Designing a small helical binder for a bacterial SH3 domain-containing protein

An aspartate lies on a strand in this binding site, a negative charge in the company of valine, leucine and arginine side chains, with a proline-rich loop nearby. It belongs to the target, a histone acetyltransferase Rv0428c-like SH3 domain-containing protein from Propionibacteriales.

The target sequence, which may be one domain of that protein: MQLTPAHLGERVVVRRILPGESGPSGGPAMTDVLGVLEEWGQDTIRVRRADGLLVEIALADAVSGKPIPPPPQPHRRRRPAPE

The starting design, a minibinder of 70 residues: QEYENLSEDMREWLDYLLGIASPDWLRQMNGDLESIVRSYGEEAREYAESEEEFRRFKRVFLEMLKKALQ

In silico complex, binder last:
């Protein structure tokens, strides 16, 4: 499944090619980026990771992607605020 | 047993990440599971109670990914 601008604002995972190198011997290196799809530009998309980092990905390098659930919240106890 | 020693926050992160990294999704990465553990797990680092717990979390994640691919 391919991501589209309709996924703007949703949390996604994007599998991207690493064009710098990393994939010697003829295969491209790939990595996954998880975050909220915040921007869809002419040639790039931008994904905001939960730690706040904004990752820019060239559309030509985006091999695959899918929507994913929101990340866990950093709360250990919700109703009682423990000591 | 290492899973049971993880904090509640780390277990929640582990379950979340395993739901994303399904076997079909994993098979496209040439089986470099350690790379997946590093990249997917980095956001969870802030929620670990200690560096030792984060290392345990990553070991458990790797083990469960290996089982998922079998």
């Amino acid at each position: 499944m391919q991501l589209t601008p309709a996924h703007l604002g949703e949390r996604v995972v994007v599998r991207r090619i690493l064009p710098g190198e990393s994939g010697p011997s003829g295969g491209p290196a790939m990595t996954d980026v998880l975050g909220v799809l915040e921007e869809w530009g002419q040639d790039t998309i931008r994904v905001r990771r939960a730690d706040g980092l904004l990752v820019e990905i060239a559309l030509a390098d985006a091999v695959s992607g899918k929507p994913i659930p929101p990340p866990p919240q950093p709360h250990r106890r919700r109703r009682p605020a423990p000591e | 047993q290492e899973y049971e020693n993880l904090s509640e926050d780390m277990r929640e992160w582990l379950d979340y990440l395993l739901g994303i990294a399904s076997p079909d999704w994993l098979r496209q990465m040439n089986g470099d599971l350690e790379s997946i553990v590093r990249s997917y797990g980095e956001e969870a680092r802030e929620y670990a109670e200690s560096e030792e717990e984060f290392r345990r979390f990553k070991r458990v994640f790797l083990e469960m990914l290996k089982k998922a691919l079998q």

All structures here are computer models of binder and target together, and all outcomes are predictions from them, not measurements.

At the start, the binder's first helix lays Trp13 and Tyr16 against the target's run of prolines, Pro69 to Pro72. Trp25 of the second helix and Tyr40 of the third both hydrogen-bond to the target's aspartate, Asp32. Mutations are always in the binder, and each variant is compared with the reference, the best design up to that point.

What does E42V, in the third helix, do to the starting design? The variant is predicted to bind more tightly. Glu42 only grazes the target's Arg49, whereas valine rests against it. The binder's loop also gains contacts, Met29 with the target's Thr31 and Asp32, and Asn30 with its Gly23. An arginine has a hydrocarbon stem as well as a charge, and a compact nonpolar neighbor may suit this one better than an acid does. This variant becomes the reference.

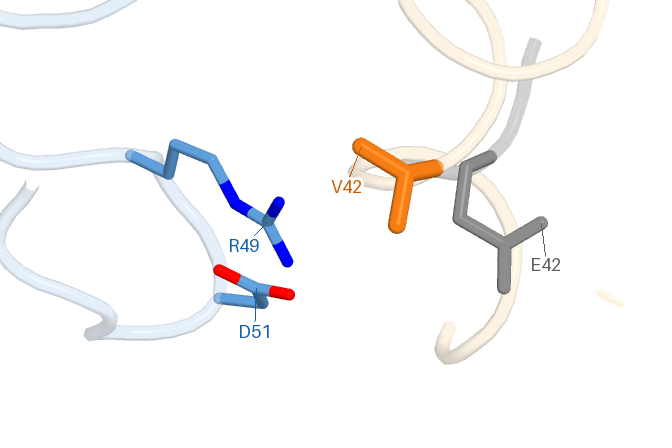
E42V beside the target's Arg49 and Asp51, with the old side chain in gray, the new one in orange and target residues in blue. The close-ups each come from a single predicted structure, whose polar contacts are dashed; some don't hold up in repeat predictions, and the text doesn't count them.

How does E43L, at the next position, fare? Predicted binding is about the same. Glu43 forms a salt bridge with the target's Arg11 and a hydrogen bond to the backbone of its Ala50. Leucine gives these up but stays against the target's Leu34 and Arg49, while other contacts come and go. Exposed polar bonds compete with water, which may be why their loss costs so little. The reference keeps Glu43.

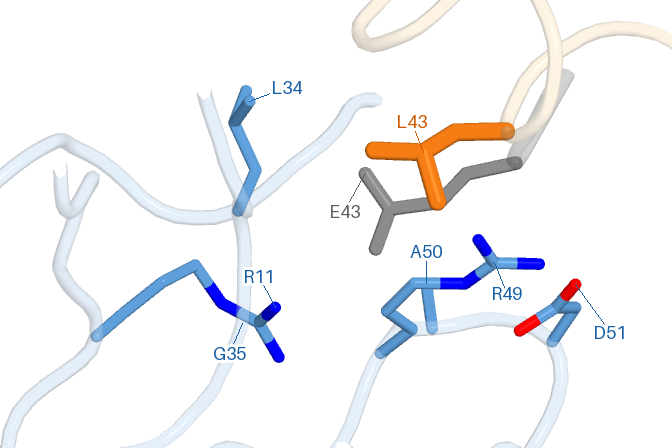
E43L among the target's Arg11, Leu34, Arg49 and Ala50.

What follows from E46S, a turn further along? The modelled interaction is essentially unchanged. Glu46 merely brushes the target's Ala50, Asp51 and Arg77, and serine makes no lasting contact, so there seems to be little to lose. The mutation is not kept.

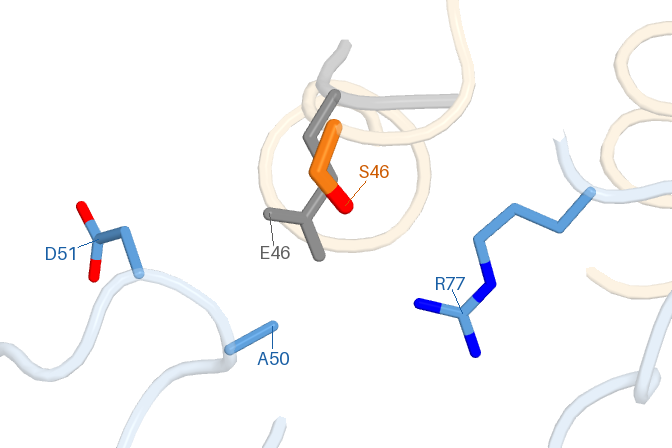
E46S near the target's Ala50, Asp51 and Arg77.

What happens when S39A removes a hydroxyl from the third helix? The change is computed to be favorable. Both serine and alanine lie just within reach of the target's Thr31 and Asp32, so the contacts do not explain it. Alanine favors helices more than serine does, and it may also spare a hydroxyl from being partly buried. The reference now carries S39A/E42V.

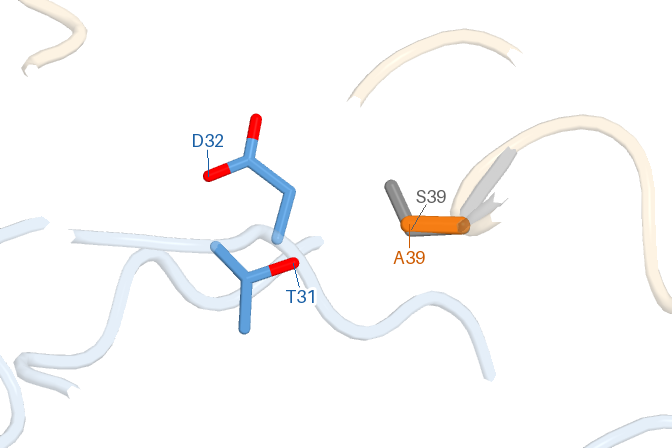
S39A opposite the target's Thr31 and Asp32.

How does the larger ring of Y40W compare? Predicted binding is weaker. Like tyrosine, tryptophan hydrogen-bonds to the target's Asp32 and lies against its Leu34, and it reaches the target's Val13 as well. Some contacts form elsewhere, but the binder's Met29 leaves the target's Thr31 and Asp32, and the binder's Glu12 leaves the target's Pro72. The extra bulk may shift how the whole binder sits. Tyr40 stays.

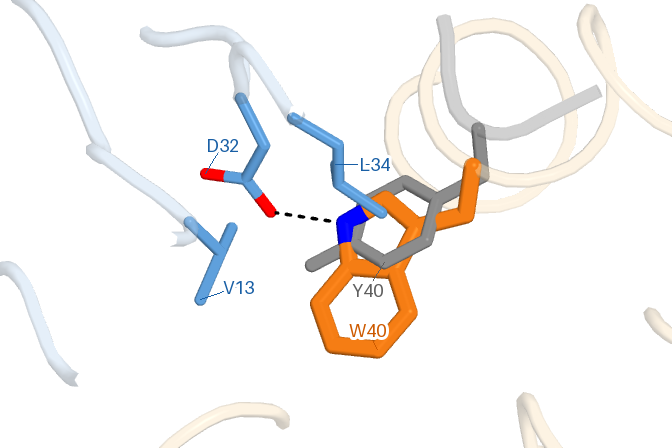
Y40W with the target's Val13, Asp32 and Leu34.

What comes of N30G/V42E, which strips a loop side chain and restores the original glutamate? This variant is predicted to bind more weakly and is set aside. In the reference, Asn30 nestles into a target loop, hydrogen-bonding to Ser25 and to the backbone at Gly27, Pro28 and Met30. Glycine retains only a bond from its backbone to the target's Ser25, and Glu42 loosens the contact with the target's Arg49. Valine has already outperformed glutamate at position 42, so glycine's share of the loss is uncertain.

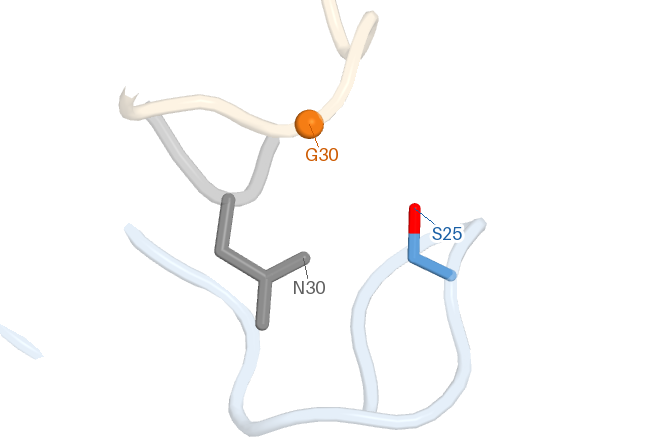
N30G beside the target's Ser25, with the old binder laid onto the new pose.

What is the effect of D9E, which lengthens an acid in the first helix? It is computed to be unfavorable. Asp9 hydrogen-bonds to the backbone of the target's His75, while glutamate finds no stable partner, and the binder's Glu8 loses touch with that histidine too. Since the charge is the same, reach and geometry are the likely cause. Asp9 is retained.

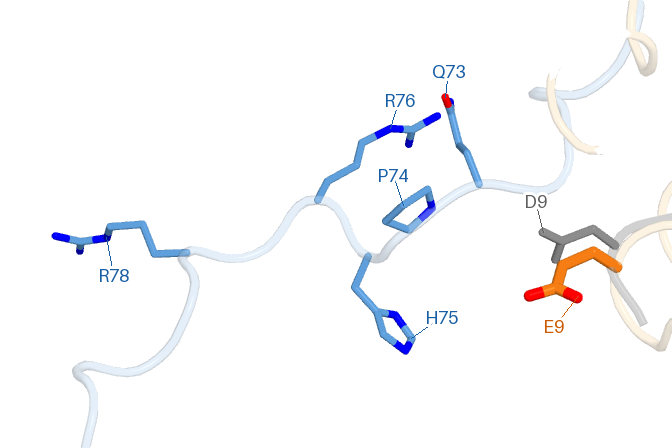
D9E alongside the target's Gln73, Pro74, His75, Arg76 and Arg78.

How does the pair S22R/Y40M perform? The modelled interaction gets weaker, and neither mutation is kept. Loop position 22 has no persistent contact with the target as serine or as arginine. Met40 still meets the target's Leu34 but loses tyrosine's hydrogen bond and contact with the target's Asp32. That loss is a plausible cause, although the two mutations are not separated here.

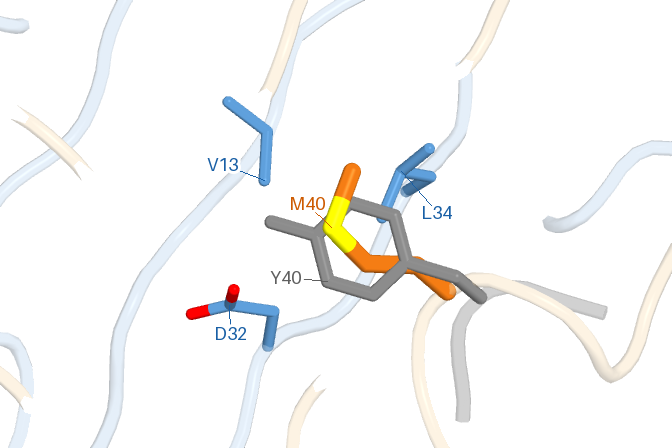
Y40M facing the target's Val13, Asp32 and Leu34.

What does W25M do in the second helix? The variant is far less likely to bind, by the model. Trp25 spreads across the target's Val13, Arg15, Gly65 and Lys66 and hydrogen-bonds to its Asp32. Methionine holds on to Arg15 alone. A slim, flexible chain apparently cannot replace an indole, which offers a broad face and a hydrogen-bond donor in one rigid group. Trp25 remains.

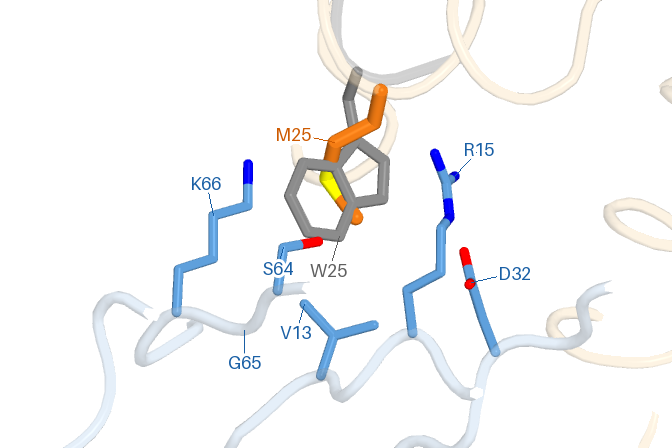
W25M amid the target's Val13, Arg15, Asp32, Gly65 and Lys66.

Where does V42E/Y47F, with both mutations in the third helix, lead? Predicted binding is weaker, so the reference stands. Phenylalanine sits against the target's Pro74 just as Tyr47 does, while Glu42 again slackens the contact with the target's Arg49. Losing valine could be enough to explain the result, which leaves the value of the tyrosine hydroxyl open.

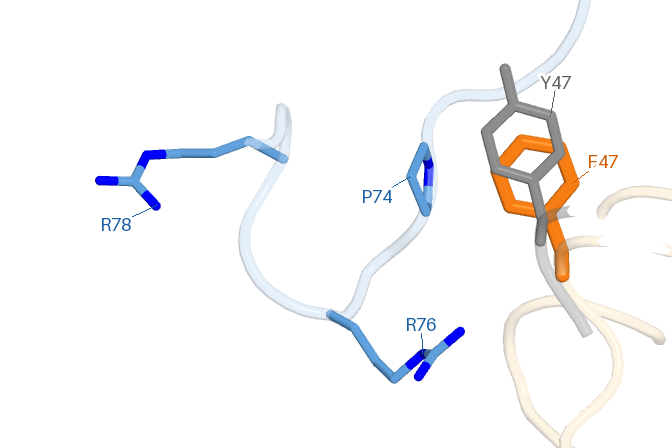
Y47F near the target's Pro74, Arg76 and Arg78.

What about L17R/V42H, spanning the first and third helices? The modelled interaction gets much weaker, and the pair is dropped. His42 both touches and hydrogen-bonds to the target's Arg49. Leu17 only skims the target's Leu34, arginine in its place holds no contact, and the binder's Asn30 loses contacts with the target's Ser25 and Met30. A leucine so little involved with the target may support the binder's own core, where a charge would be disruptive, but neither mutation is tested alone.

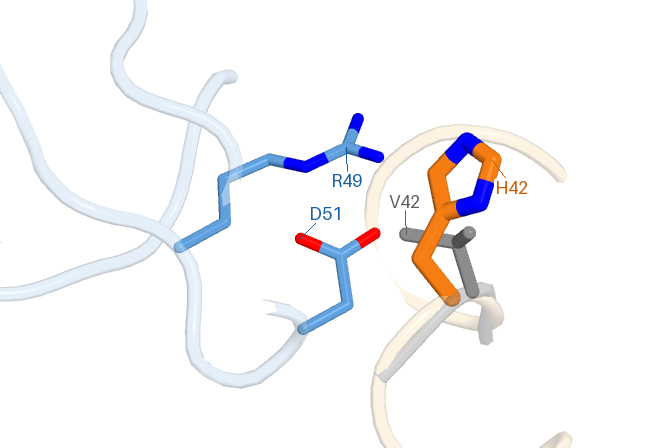
V42H next to the target's Arg49 and Asp51.

How does Y40H/E49D compare with the reference? It is predicted to bind more weakly and is not adopted. Histidine preserves the hydrogen bond to the target's Asp32 and the contact with its Leu34, though with a smaller, more polar ring. Shortening the binder's Glu49, a loop residue, breaks a salt bridge with the target's Arg78. Either change, or both, could be responsible.

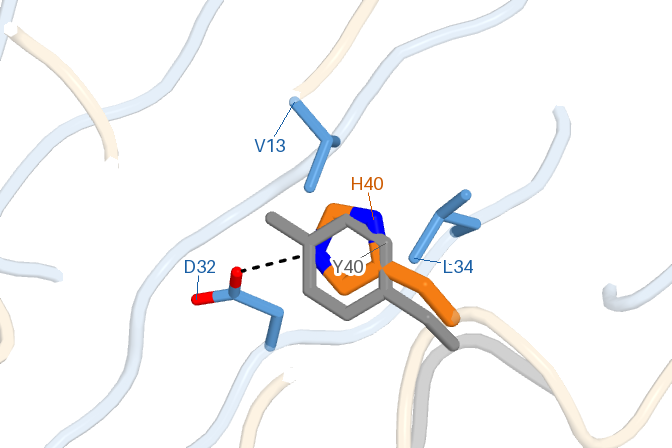
Y40H by the target's Val13, Asp32 and Leu34.

What results from E46A? It is computed to be roughly neutral. Alanine gives up a glancing contact with the target's Ala50 and makes no firm one of its own. Together with the serine variant, this suggests that the glutamate contributes little. The reference is unchanged.

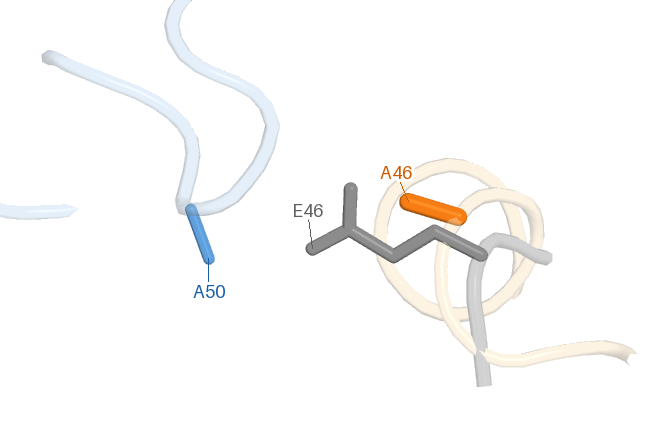
E46A near the target's Ala50.

How does the binder's loop take N30H? The variant is less likely to bind, by the model. Histidine hydrogen-bonds to the target's Ser25 but loses asparagine's network of bonds to the target backbone. This mutation stands alone, so the cost belongs to position 30, where a small amide probably fits the target loop better than a ring can. Asn30 is kept.

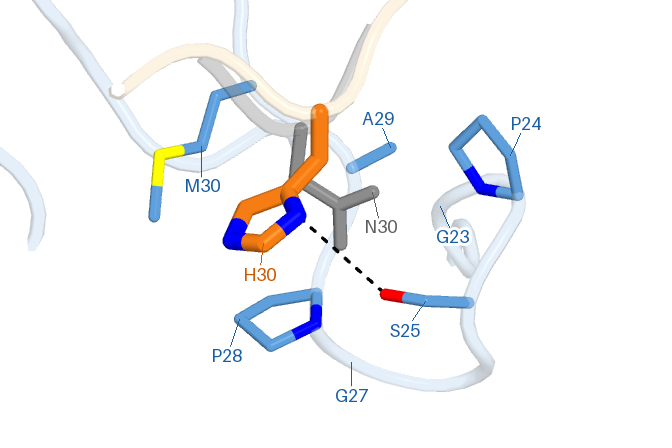
N30H against the target loop that includes Gly23, Ser25, Gly27 and Pro28.

What happens when E12W puts an aromatic ring by the target's prolines? Predicted binding is weaker. Tryptophan touches the target's Pro72, as glutamate already does, while the binder's Glu8 and Asp9 lose their hold on the target's His75. Aromatic rings often pair well with proline, but this one seems to unsettle its neighbors without finding a new partner. Glu12 stays.

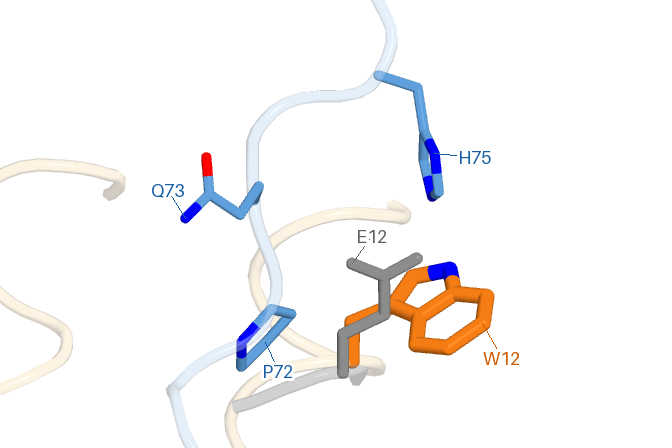
E12W beside the target's Pro72, Gln73 and His75.

And what of E46F, an aromatic ring on the third helix? It is computed to be unfavorable and is discarded. Phenylalanine gains contacts with the target's Asp51 and Ala81, but the binder's Glu43 comes away from the target's Leu34. Serine and alanine are tolerated here, so the likely problem is added bulk or a nonpolar ring placed against an acid.

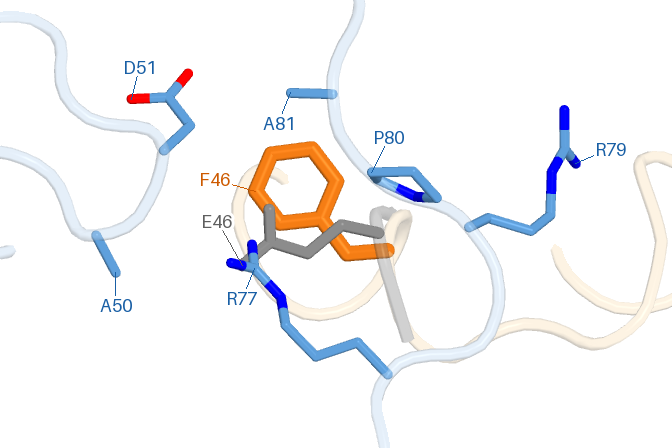
E46F with the target's Ala50, Asp51, Arg77 and Ala81.

What does S22T/G41S do? The variant is predicted to bind more tightly. Neither position keeps up contact with the target before or after, so the interface offers no explanation. Replacing glycine may steady the third helix, and threonine may restrict the loop, but the credit cannot be divided. Both mutations join the reference.

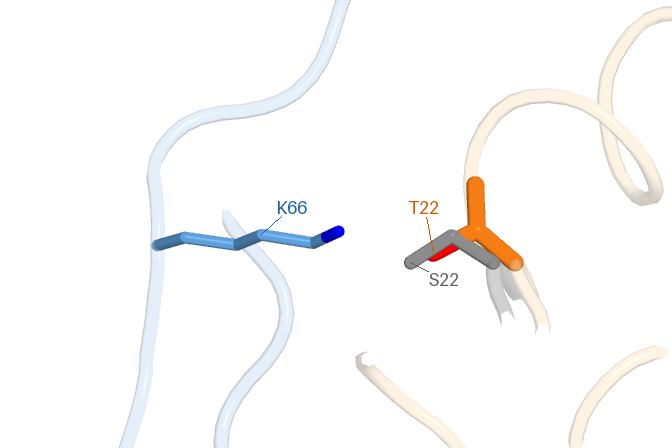
S22T in the vicinity of the target's Lys66.

How does this reference respond to A39T? Predicted binding is far weaker. Threonine, like alanine, only grazes the target's Thr31 and Asp32, yet the binder's Met29 loses its contacts with both, and the binder's Asn30 parts from the target's Gly23. A branched side chain may crowd this spot or strain the helix. Serine and threonine both carry a hydroxyl and both favor helices less than alanine does, which fits alanine outperforming each. Ala39 stays.

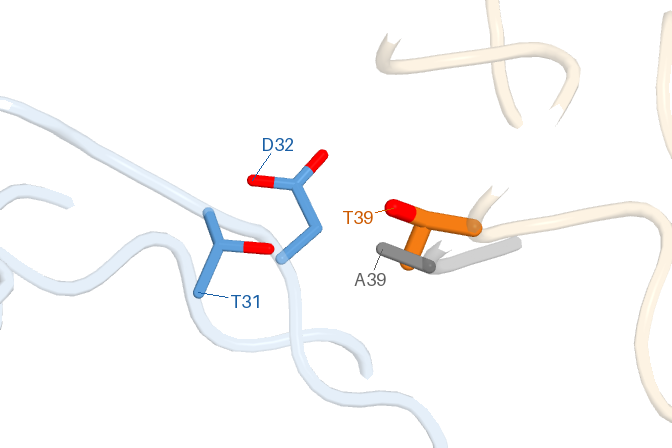
A39T opposite the target's Thr31 and Asp32.

The best design overall carries S22T/S39A/G41S/E42V. It is predicted to bind far more tightly than the starting design, and its interface is modelled with confidence.

Its sequence: QEYENLSEDMREWLDYLLGIATPDWLRQMNGDLESIVRAYSVEAREYAESEEEFRRFKRVFLEMLKKALQ

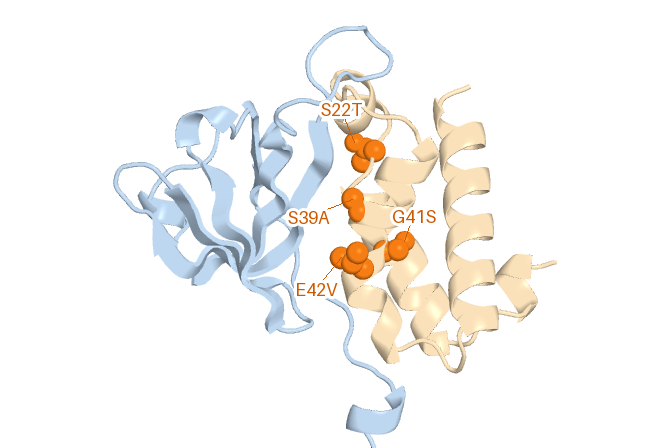
The whole final complex, with the target in pale blue, the binder in pale orange and side chains that differ from the start as orange spheres.

Against this target, the predictions favor a binder that surrounds the target's Asp32 with aromatic hydrogen-bond donors: tryptophan at position 25 above all, and tyrosine at 40. They favor short polar side chains where the target offers its backbone, with Asn30 at the target loop around Ser25 and Asp9 at the target's His75. On the third helix they prefer a small alanine at 39 and a compact valine at 42, facing the target's Arg49. The binder's Trp13, Tyr16 and Tyr47 cover the target's prolines in the model, though no variant isolates their contribution. Thr22 and Ser41 are favored as a pair, while position 43 tolerates leucine and position 46 tolerates small residues.

The predictions argue against trading the indole at 25 for methionine, placing threonine at 39, lengthening the acid at 9, and adding bulk at 12, 30, 40 or 46. Arginine at 17 combined with histidine at 42 is also strongly disfavored. In these models, a side chain that reaches more of the target can still be the poorer choice when contacts around it are lost.